# Fitting a minibinder to the helices of an antibiotic biosynthesis monooxygenase

The surface covered by this 94-residue minibinder was a largely helical patch on an antibiotic biosynthesis monooxygenase from Actinomycetota, with small and hydrophobic residues bordered by charged ones. Every complex described here was modelled, so the structures and binding outcomes are predictions, not measurements.

Target sequence: MVGVLARFEFIAGHEEEISRFFAEGRAIVEGQPVSTGWYAARLGPTTYAAFAVFATEADRDGLLAAGGPVLSKTYGHLFAVPPTFDKADIVEHRTPAPVE

Starting binder: SPNYSPGVLQGVERQFGDSERLREELRDLIEAAQREGANVNVILNLLLMLFHRVKIGSSPEEIRDLLEDAAEANGFSEDIVERILEIVERFARQ

Computed backbone of the complex, before any changes:
């Protein structure tokens, strides 16, 4: 089980587009197996992070390579600085089963 | 290296509406990708992303433009691009 930590610094004043960016990120992850985890968090007014969990490196790397070009084309103008993506191994986890 | 996940494939089949026609088109796409050494998992994730873009109202021209940028970034041939576009336009726009 592997993950990625993404960090974003946005240009101020684009709250609706920032919301759409993360909503689209969620929608793409929802196409994955149920065991895939995803969290997006606001750390400050324009500072965000996301953490995603994948069954395999191939799943993570495939999503990142597809998502980068597509999201950058639509949303690249929102970033004050380029986003960072740190690949990780998951050393501990606890995710409750989804409630139906 | 590049493998494809049964889970991502199942995700594509679920989103696009599982059918024998879709499965045949996906099989042909995966086979074509494997012949040219293209990363199948990237292609499958791209299908999921483009499905979402169709559902929120992106035009065929916008879909092609996104797909061409992603294909350039990932080194996919025009054959792969046209196969992806055909699947998206035939099955996602229903």
């Amino acid at each position: 089980m592997v993950g990625v930590l993404a960090r974003f610094e946005f240009i101020a004043g684009h709250e609706e587009e920032i919301s759409r960016f993360f909503a689209e990120g969620r929608a793409i992850v929802e196409g994955q197996p149920v065991s895939t985890g995803w969290y997006a968090a606001r750390l400050g007014p324009t500072t965000y992070a996301a953490f995603a969990v994948f069954a395999t490196e191939a799943d993570r790397d495939g999503l990142l390579a597809a998502g980068g070009p597509v999201l950058s084309k639509t949303y690249g103008h929102l970033f004050a600085v380029p986003p960072t993506f740190d690949k990780a191994d998951i050393v501990e986890h606890r995710t409750p089963a989804p409630v139906e | 290296s590049p493998n494809y996940s049964p889970g991502v494939l199942q995700g594509v089949e679920r989103q696009f509406g599982d059918s024998e026609r879709l499965r045949e088109e996906l099989r042909d796409l995966i086979e074509a990708a494997q012949r040219e050494g293209a990363n199948v998992n990237v292609i499958l994730n791209l299908l999921l992303m483009l499905f979402h873009r169709v559902k929120i109202g992106s035009s065929p021209e916008e879909i092609r433009d996104l797909l061409e940028d992603a294909a350039e970034a990932n080194g996919f041939s025009e054959d792969i691009v046209e196969r992806i576009l055909e699947i998206v336009e035939r099955f996602a726009r229903q």

The binder's helix 3 lay across two stretches of the target, roughly Glu24 to Pro33 and Ala58 to Thr74. Helix 4 ran past target Pro69 and Lys73, while helix 1 reached target Glu30. Each new design was made from the best one so far, called the working design, and compared with it. All mutations were in the binder.

## The rim near target Pro33 and Glu24

The first mutation, V8L, replaced a helix 1 valine that only grazed target Gln32, Pro33 and Asp59. The result was a better predicted binder and became the working design. Leu8 still only brushed Gln32 and Pro33, and binder Ser5 and Asn41 lost their hydrogen bonds to the target, so the contacts did not explain the gain.

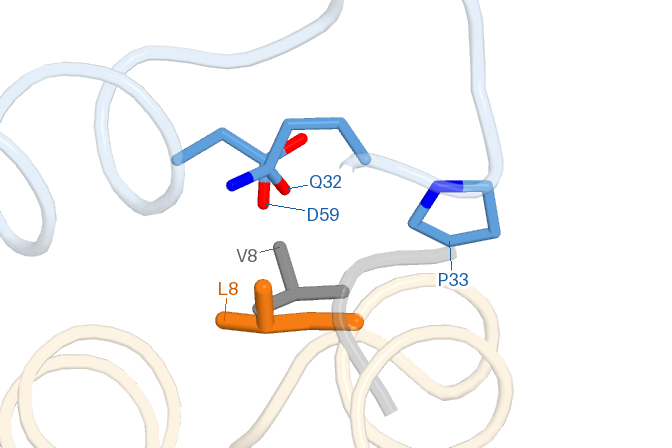
V8L near target Gln32, Pro33 and Asp59, with the old side chain in gray, the new one in orange and target residues in blue. Dashes in these pictures mark polar contacts in a single prediction; the description keeps to bonds found in a majority of the models.

R53Q changed a helix 3 arginine that formed a salt bridge with target Glu24 and hydrogen bonds to target Thr74 and the Val70 backbone. This design was a far poorer predicted binder, and Arg53 stayed. Gln53 hardly reached Glu24 or Thr74. Being shorter and neutral, glutamine probably could not tie the two target stretches together.

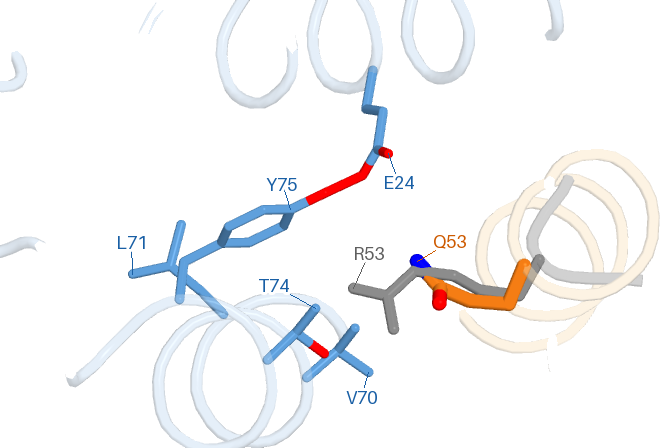
R53Q with target Glu24, Val70 and Thr74.

## Helix 3 and its flanking contacts

G11A and M49F came together. Gly11 in helix 1 skimmed target Gly31 and Pro33, while Met49 in helix 3 rested on target Ile28, Ala66 and Gly67. The pair made a much poorer predicted binder and was dropped. Ala11 now met Pro33, and Phe49 added target Val70 to the methionine's partners. A rigid ring may have fitted badly despite the extra contact, but the alanine could also have been responsible.

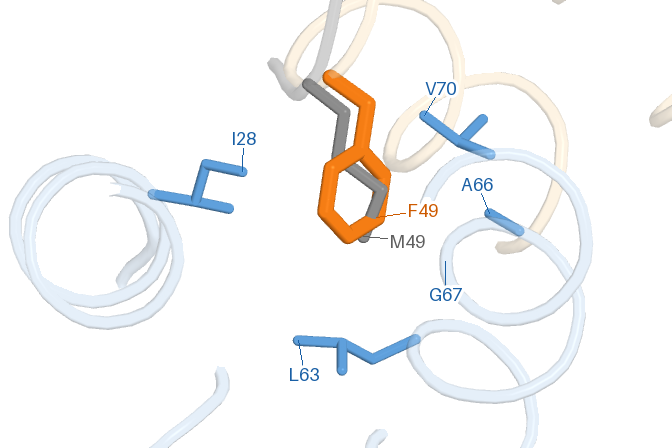
M49F among target Ile28, Ala66, Gly67 and Val70.

On helix 3, L46E put a carboxylate in place of a leucine lying against target Ala66. It gave a far poorer predicted binder and was not kept. The complex could not be modelled reliably, so Glu46's contacts were unknown. Plausibly, it was costly to pull a charge out of water beside a nonpolar surface.

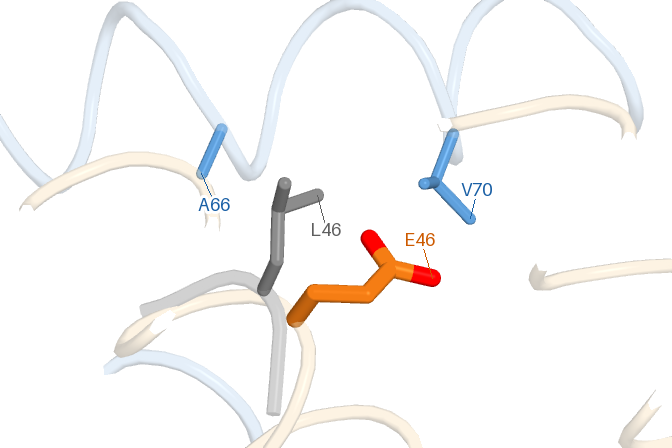
L46E beside target Ala66 and Val70.

The next design combined S5D, in the loop before helix 1, with N41G in helix 3. Ser5 had only glancing contact with target Asp59, as did Asn41 with target Ala58, Asp59 and Gly62. This was a better predicted binder, and both mutations joined V8L in the working design. Gly41 made no lasting contact, and Asp5 sat against Asp59 despite their like charges. Elsewhere, binder Leu8 settled onto target Pro33 and binder Leu48 onto target Gly31. That closer seating may have outweighed the repulsion, though neither mutation could be credited alone.

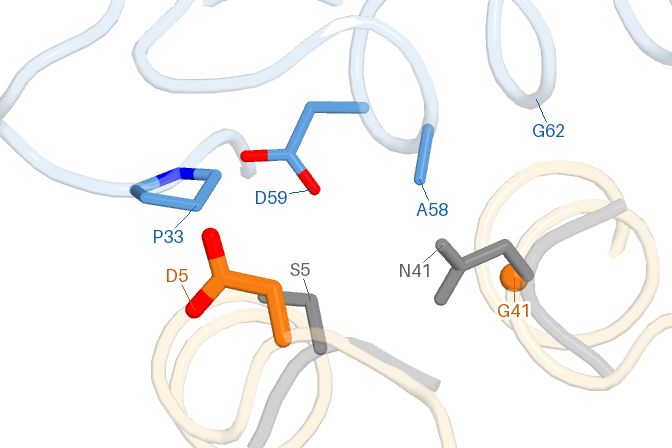
S5D and N41G with target Pro33, Ala58, Asp59 and Gly62.

H52R and A70P altered a helix 3 histidine touching target Glu24 and Ala27, and a helix 4 alanine touching target Pro69. A much poorer predicted binder resulted, and neither was retained. Arg52 lay on target Ala27 and Ile28 without forming a salt bridge to Glu24, and binder Arg53 lost its packing against that glutamate. Pro70 still met Pro69. Proline may have strained helix 4, or the new arginine may have disturbed its neighbour.

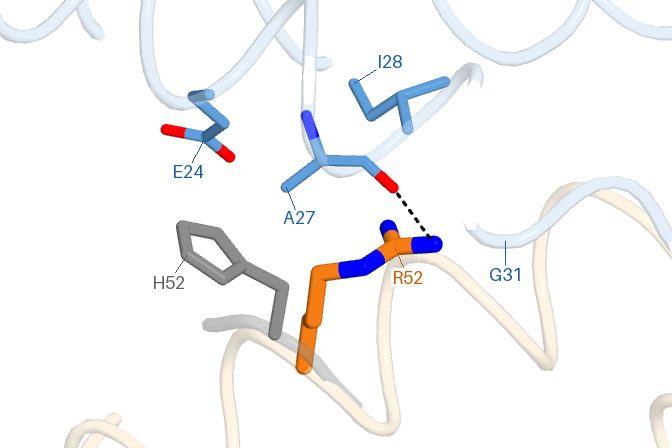
H52R near target Glu24, Ala27 and Ile28.

L46I and L48V exchanged two helix 3 leucines, which contacted target Ala66 and Gly31 respectively. The design was a far poorer predicted binder, so both leucines remained. Ile46 kept Ala66 and Val48 shifted to target Gln32, while binder Leu8 and Ala70 lost their packing. Beta-branched residues favor helices less than leucine does and carry their bulk nearer the backbone, which might have changed how the helix sat.

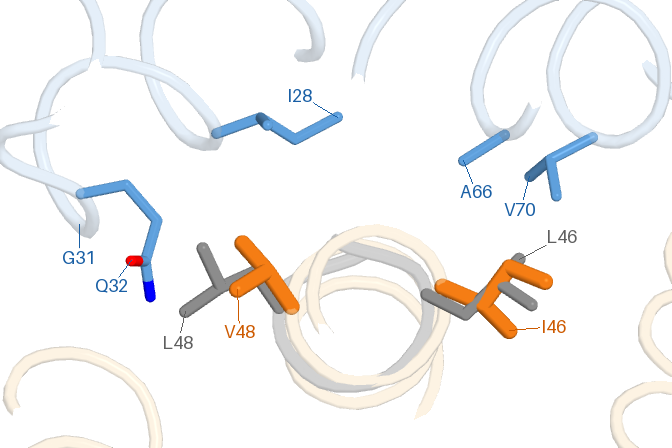
L48V and L46I with target Gly31, Gln32 and Ala66.

M49L was tried alone, at a point when Met49 touched target Ile28, Ala66, Gly67 and Val70. It was neither a noticeably better nor a poorer predicted binder, and the working design kept methionine. Leu49 held the same partners except Val70, suggesting that an aliphatic side chain of similar size could do the same job.

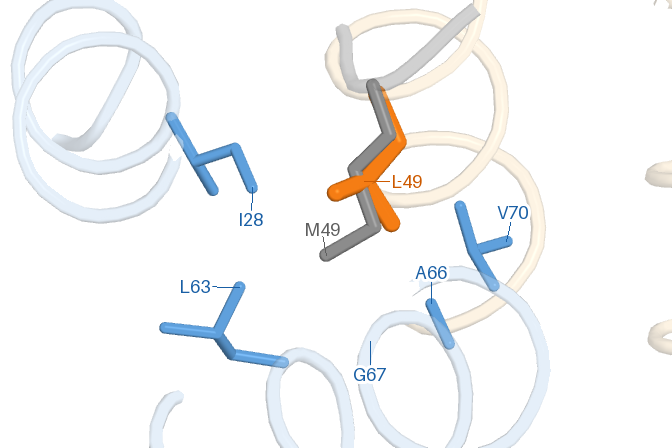
M49L among target Ile28, Ala66, Gly67 and Val70.

## The N-terminal region and the contacts near target Gly31 and Lys73

D5V was paired with L66M. Binder Asp5 lay against target Asp59, and Leu66 in helix 4 against target Val70 and Lys73. Together they produced a much poorer predicted binder and were discarded. No dependable binding arrangement emerged, so contacts could not show which mutation mattered. Removing a like-charge pair was evidently no guarantee of improvement.

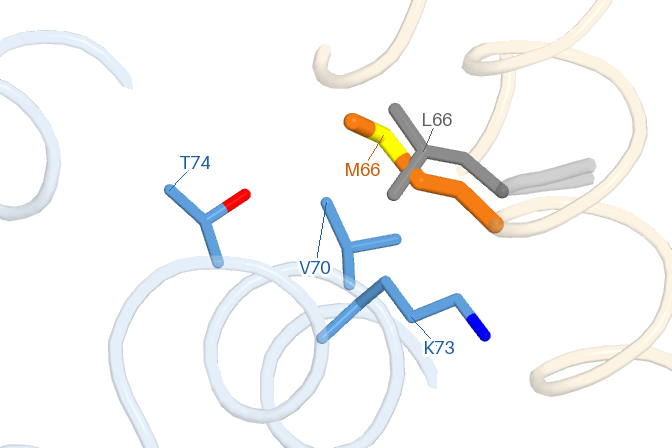
L66M beside target Val70, Lys73 and Thr74.

R14A shortened the helix 1 arginine that hydrogen-bonded to the backbone of target Glu30. The alanine version was a poorer predicted binder, so Arg14 was kept. Ala14 had no stable contact with the target, and packing was also lost between binder Leu8 and target Pro33, and between binder Arg53 and target Thr74. The long hydrogen-bond donor likely helped anchor this edge.

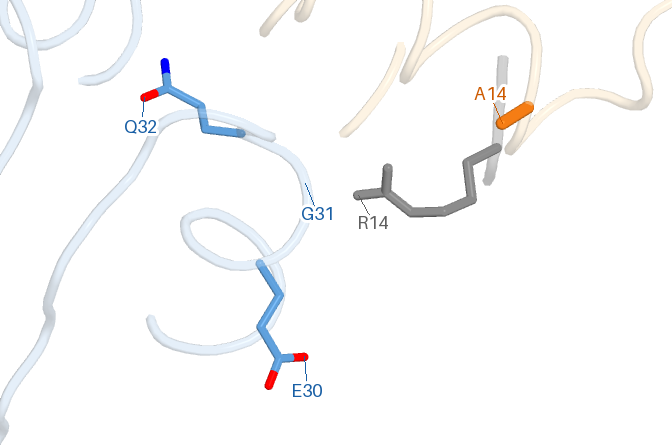
R14A near target Glu30, Gly31 and Gln32.

In L48Y with L66A, the binder leucine on target Gly31 grew, and the one on target Val70 and Lys73 shrank. This proved a far poorer predicted binder and was set aside. Tyr48 contacted target Ile28, Gly31 and Gln32 and hydrogen-bonded to the Gly31 backbone, but the binder's new Ala66 scarcely reached Val70. Lost helix 4 packing may have outweighed the tyrosine's contacts, or the ring itself may have shifted the binder.

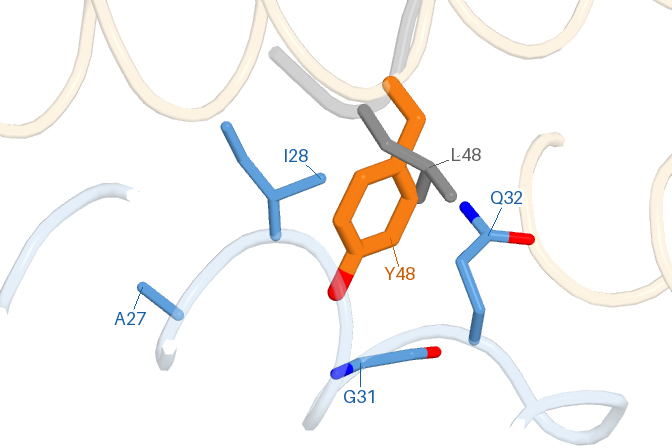
L48Y with target Ile28, Gly31 and Gln32.

L8R returned to helix 1, where Leu8 now rested on target Pro33. Arginine made a much poorer predicted binder, and leucine stayed. The binder's placement was too uncertain for contacts to be read. Since leucine had also beaten valine, the site seemed to suit a nonpolar side chain with enough reach for the proline ring.

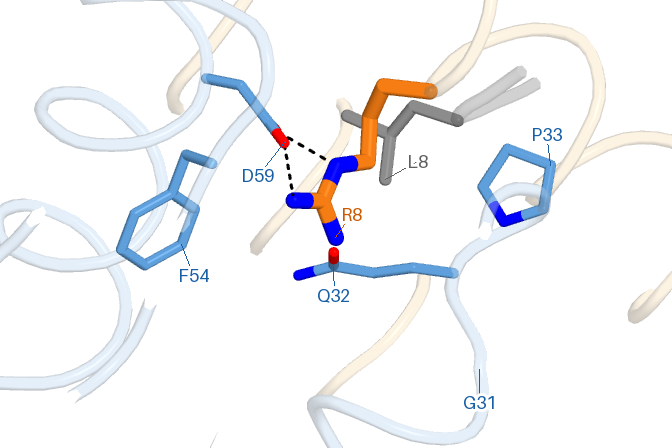
L8R near target Gln32, Pro33 and Asp59.

## The patch around target Ile28 and Val70, and its edges

M49Y and A70N changed the binder methionine on target Ile28, Ala66, Gly67 and Val70, and the binder alanine on target Pro69. The outcome was a far poorer predicted binder, leaving the working design unchanged. Tyr49 added target Leu63, and Asn70 hydrogen-bonded to the target's Ala66 backbone. However, binder Arg53 lost its packing on target Glu24 and its hydrogen bond to target Thr74, and binder Leu46 came off Ala66. As with phenylalanine, the ring may have been too bulky, although neither aromatic was tested alone.

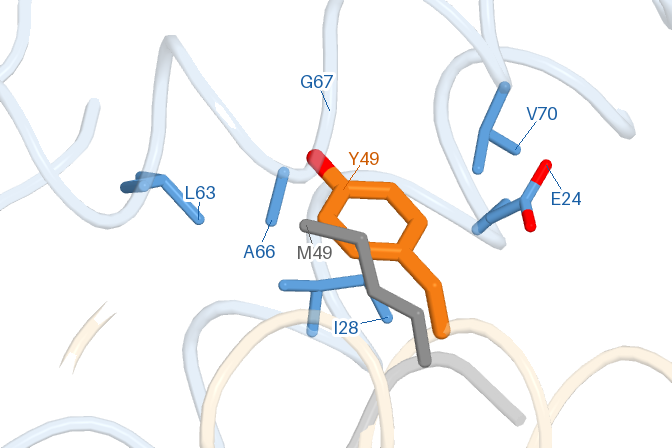
M49Y among target Ile28, Leu63, Ala66 and Val70.

M49I replaced the same methionine, this time alongside H52V at the histidine over target Glu24 and Ala27. The combination was a better predicted binder, and both mutations were carried forward. Ile49 contacted target Ile28, Ala66 and Val70, while Val52 kept the histidine's partners and added Ile28. Binder Leu66 gained target Thr74, although Arg53 lost its hydrogen bond there and Leu46 again left Ala66, so those two losses did not by themselves spoil a design. Compact aliphatic side chains probably fitted well around Ile28, but their separate contributions were unknown.

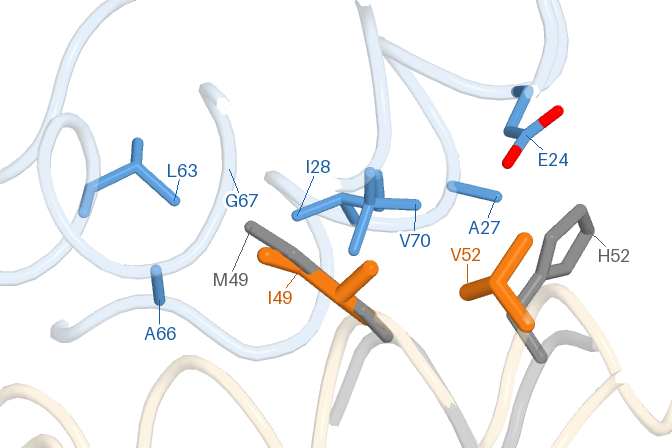
M49I and H52V with target Glu24, Ala27, Ile28, Ala66 and Val70.

I49G and L66F followed. Binder Ile49 covered target Ile28, Ala66 and Val70, and binder Leu66 covered target Val70, Lys73 and Thr74. This much poorer predicted binder was not adopted. Gly49 made only faint contact with Ile28, Phe66 kept just Lys73, and binder Asn74 lost its hydrogen bond to the target's Ala65 backbone. Glycine likely left a hollow that a larger residue on the neighbouring helix could not fill.

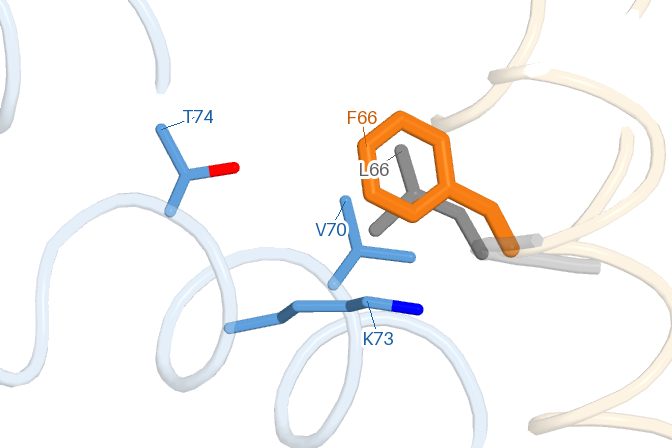
L66F beside target Val70, Lys73 and Thr74.

D5I and R14N replaced the binder aspartate against target Pro33 and Asp59, and the arginine bonded to the target's Glu30 backbone. They yielded a far poorer predicted binder and were dropped. Neither new side chain held a steady contact. Binder Tyr4 engaged target Ala58 and Asp59, while binder Leu48, Val52 and Leu66 each lost some packing. As with R14A, losing the arginine's reach probably contributed, and Ile5 may have added to the cost.

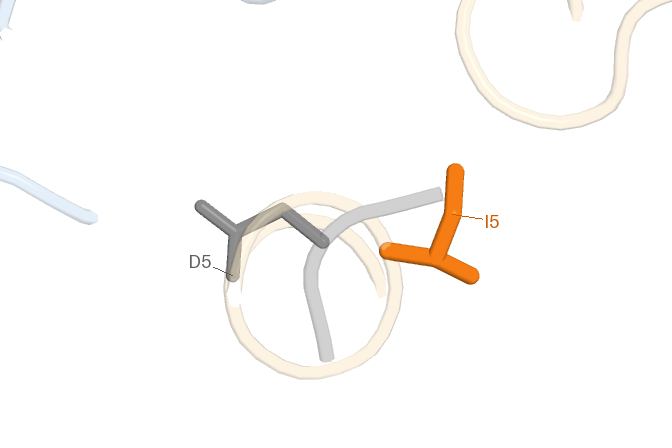
D5I, with the old binder laid onto the new pose and no target residue close enough to be drawn.

## What this surface wants from a binder

The best design overall carried S5D, V8L, N41G, M49I and H52V. It was a far better predicted binder than the starting design, with a confidently modelled interface.

Final binder: SPNYDPGLLQGVERQFGDSERLREELRDLIEAAQREGANVGVILNLLLILFVRVKIGSSPEEIRDLLEDAAEANGFSEDIVERILEIVERFARQ

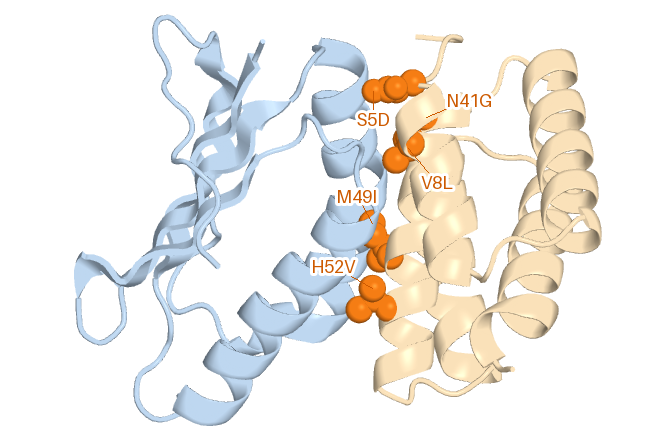
The whole final complex, with the target in pale blue, the binder in pale orange and side chains that differ from the start as orange spheres.

The predictions favored an aliphatic centre on binder helix 3: isoleucine at 49 with valine at 52 around target Ile28, and leucines at 46 and 48. Methionine and leucine served about equally at 49. On helix 4 they favored keeping Leu66 against target Val70, Lys73 and Thr74, though its replacements were only tested in pairs. At the rim they favored Leu8 on target Pro33, and Asp5 together with Gly41.

Long polar side chains held the edges, with binder Arg53 paired with target Glu24 and binder Arg14 reaching the target's Glu30 backbone. Binder Val42, Asn45, Asp69 and Asn74 also contacted the target in the final model, including a salt bridge from Asp69 to target Lys73, but were never varied.

The predictions argued against shortening either arginine, and against glutamate at 46 or arginine at 8. With less certainty, because the mutations came in pairs, they also disfavored aromatics at 48, 49 or 66, very small residues at 49 or 66, and proline in helix 4. Added contacts alone were a poor guide: the models favored medium-sized hydrophobic side chains that fitted the centre while both arginines stayed within reach of the target.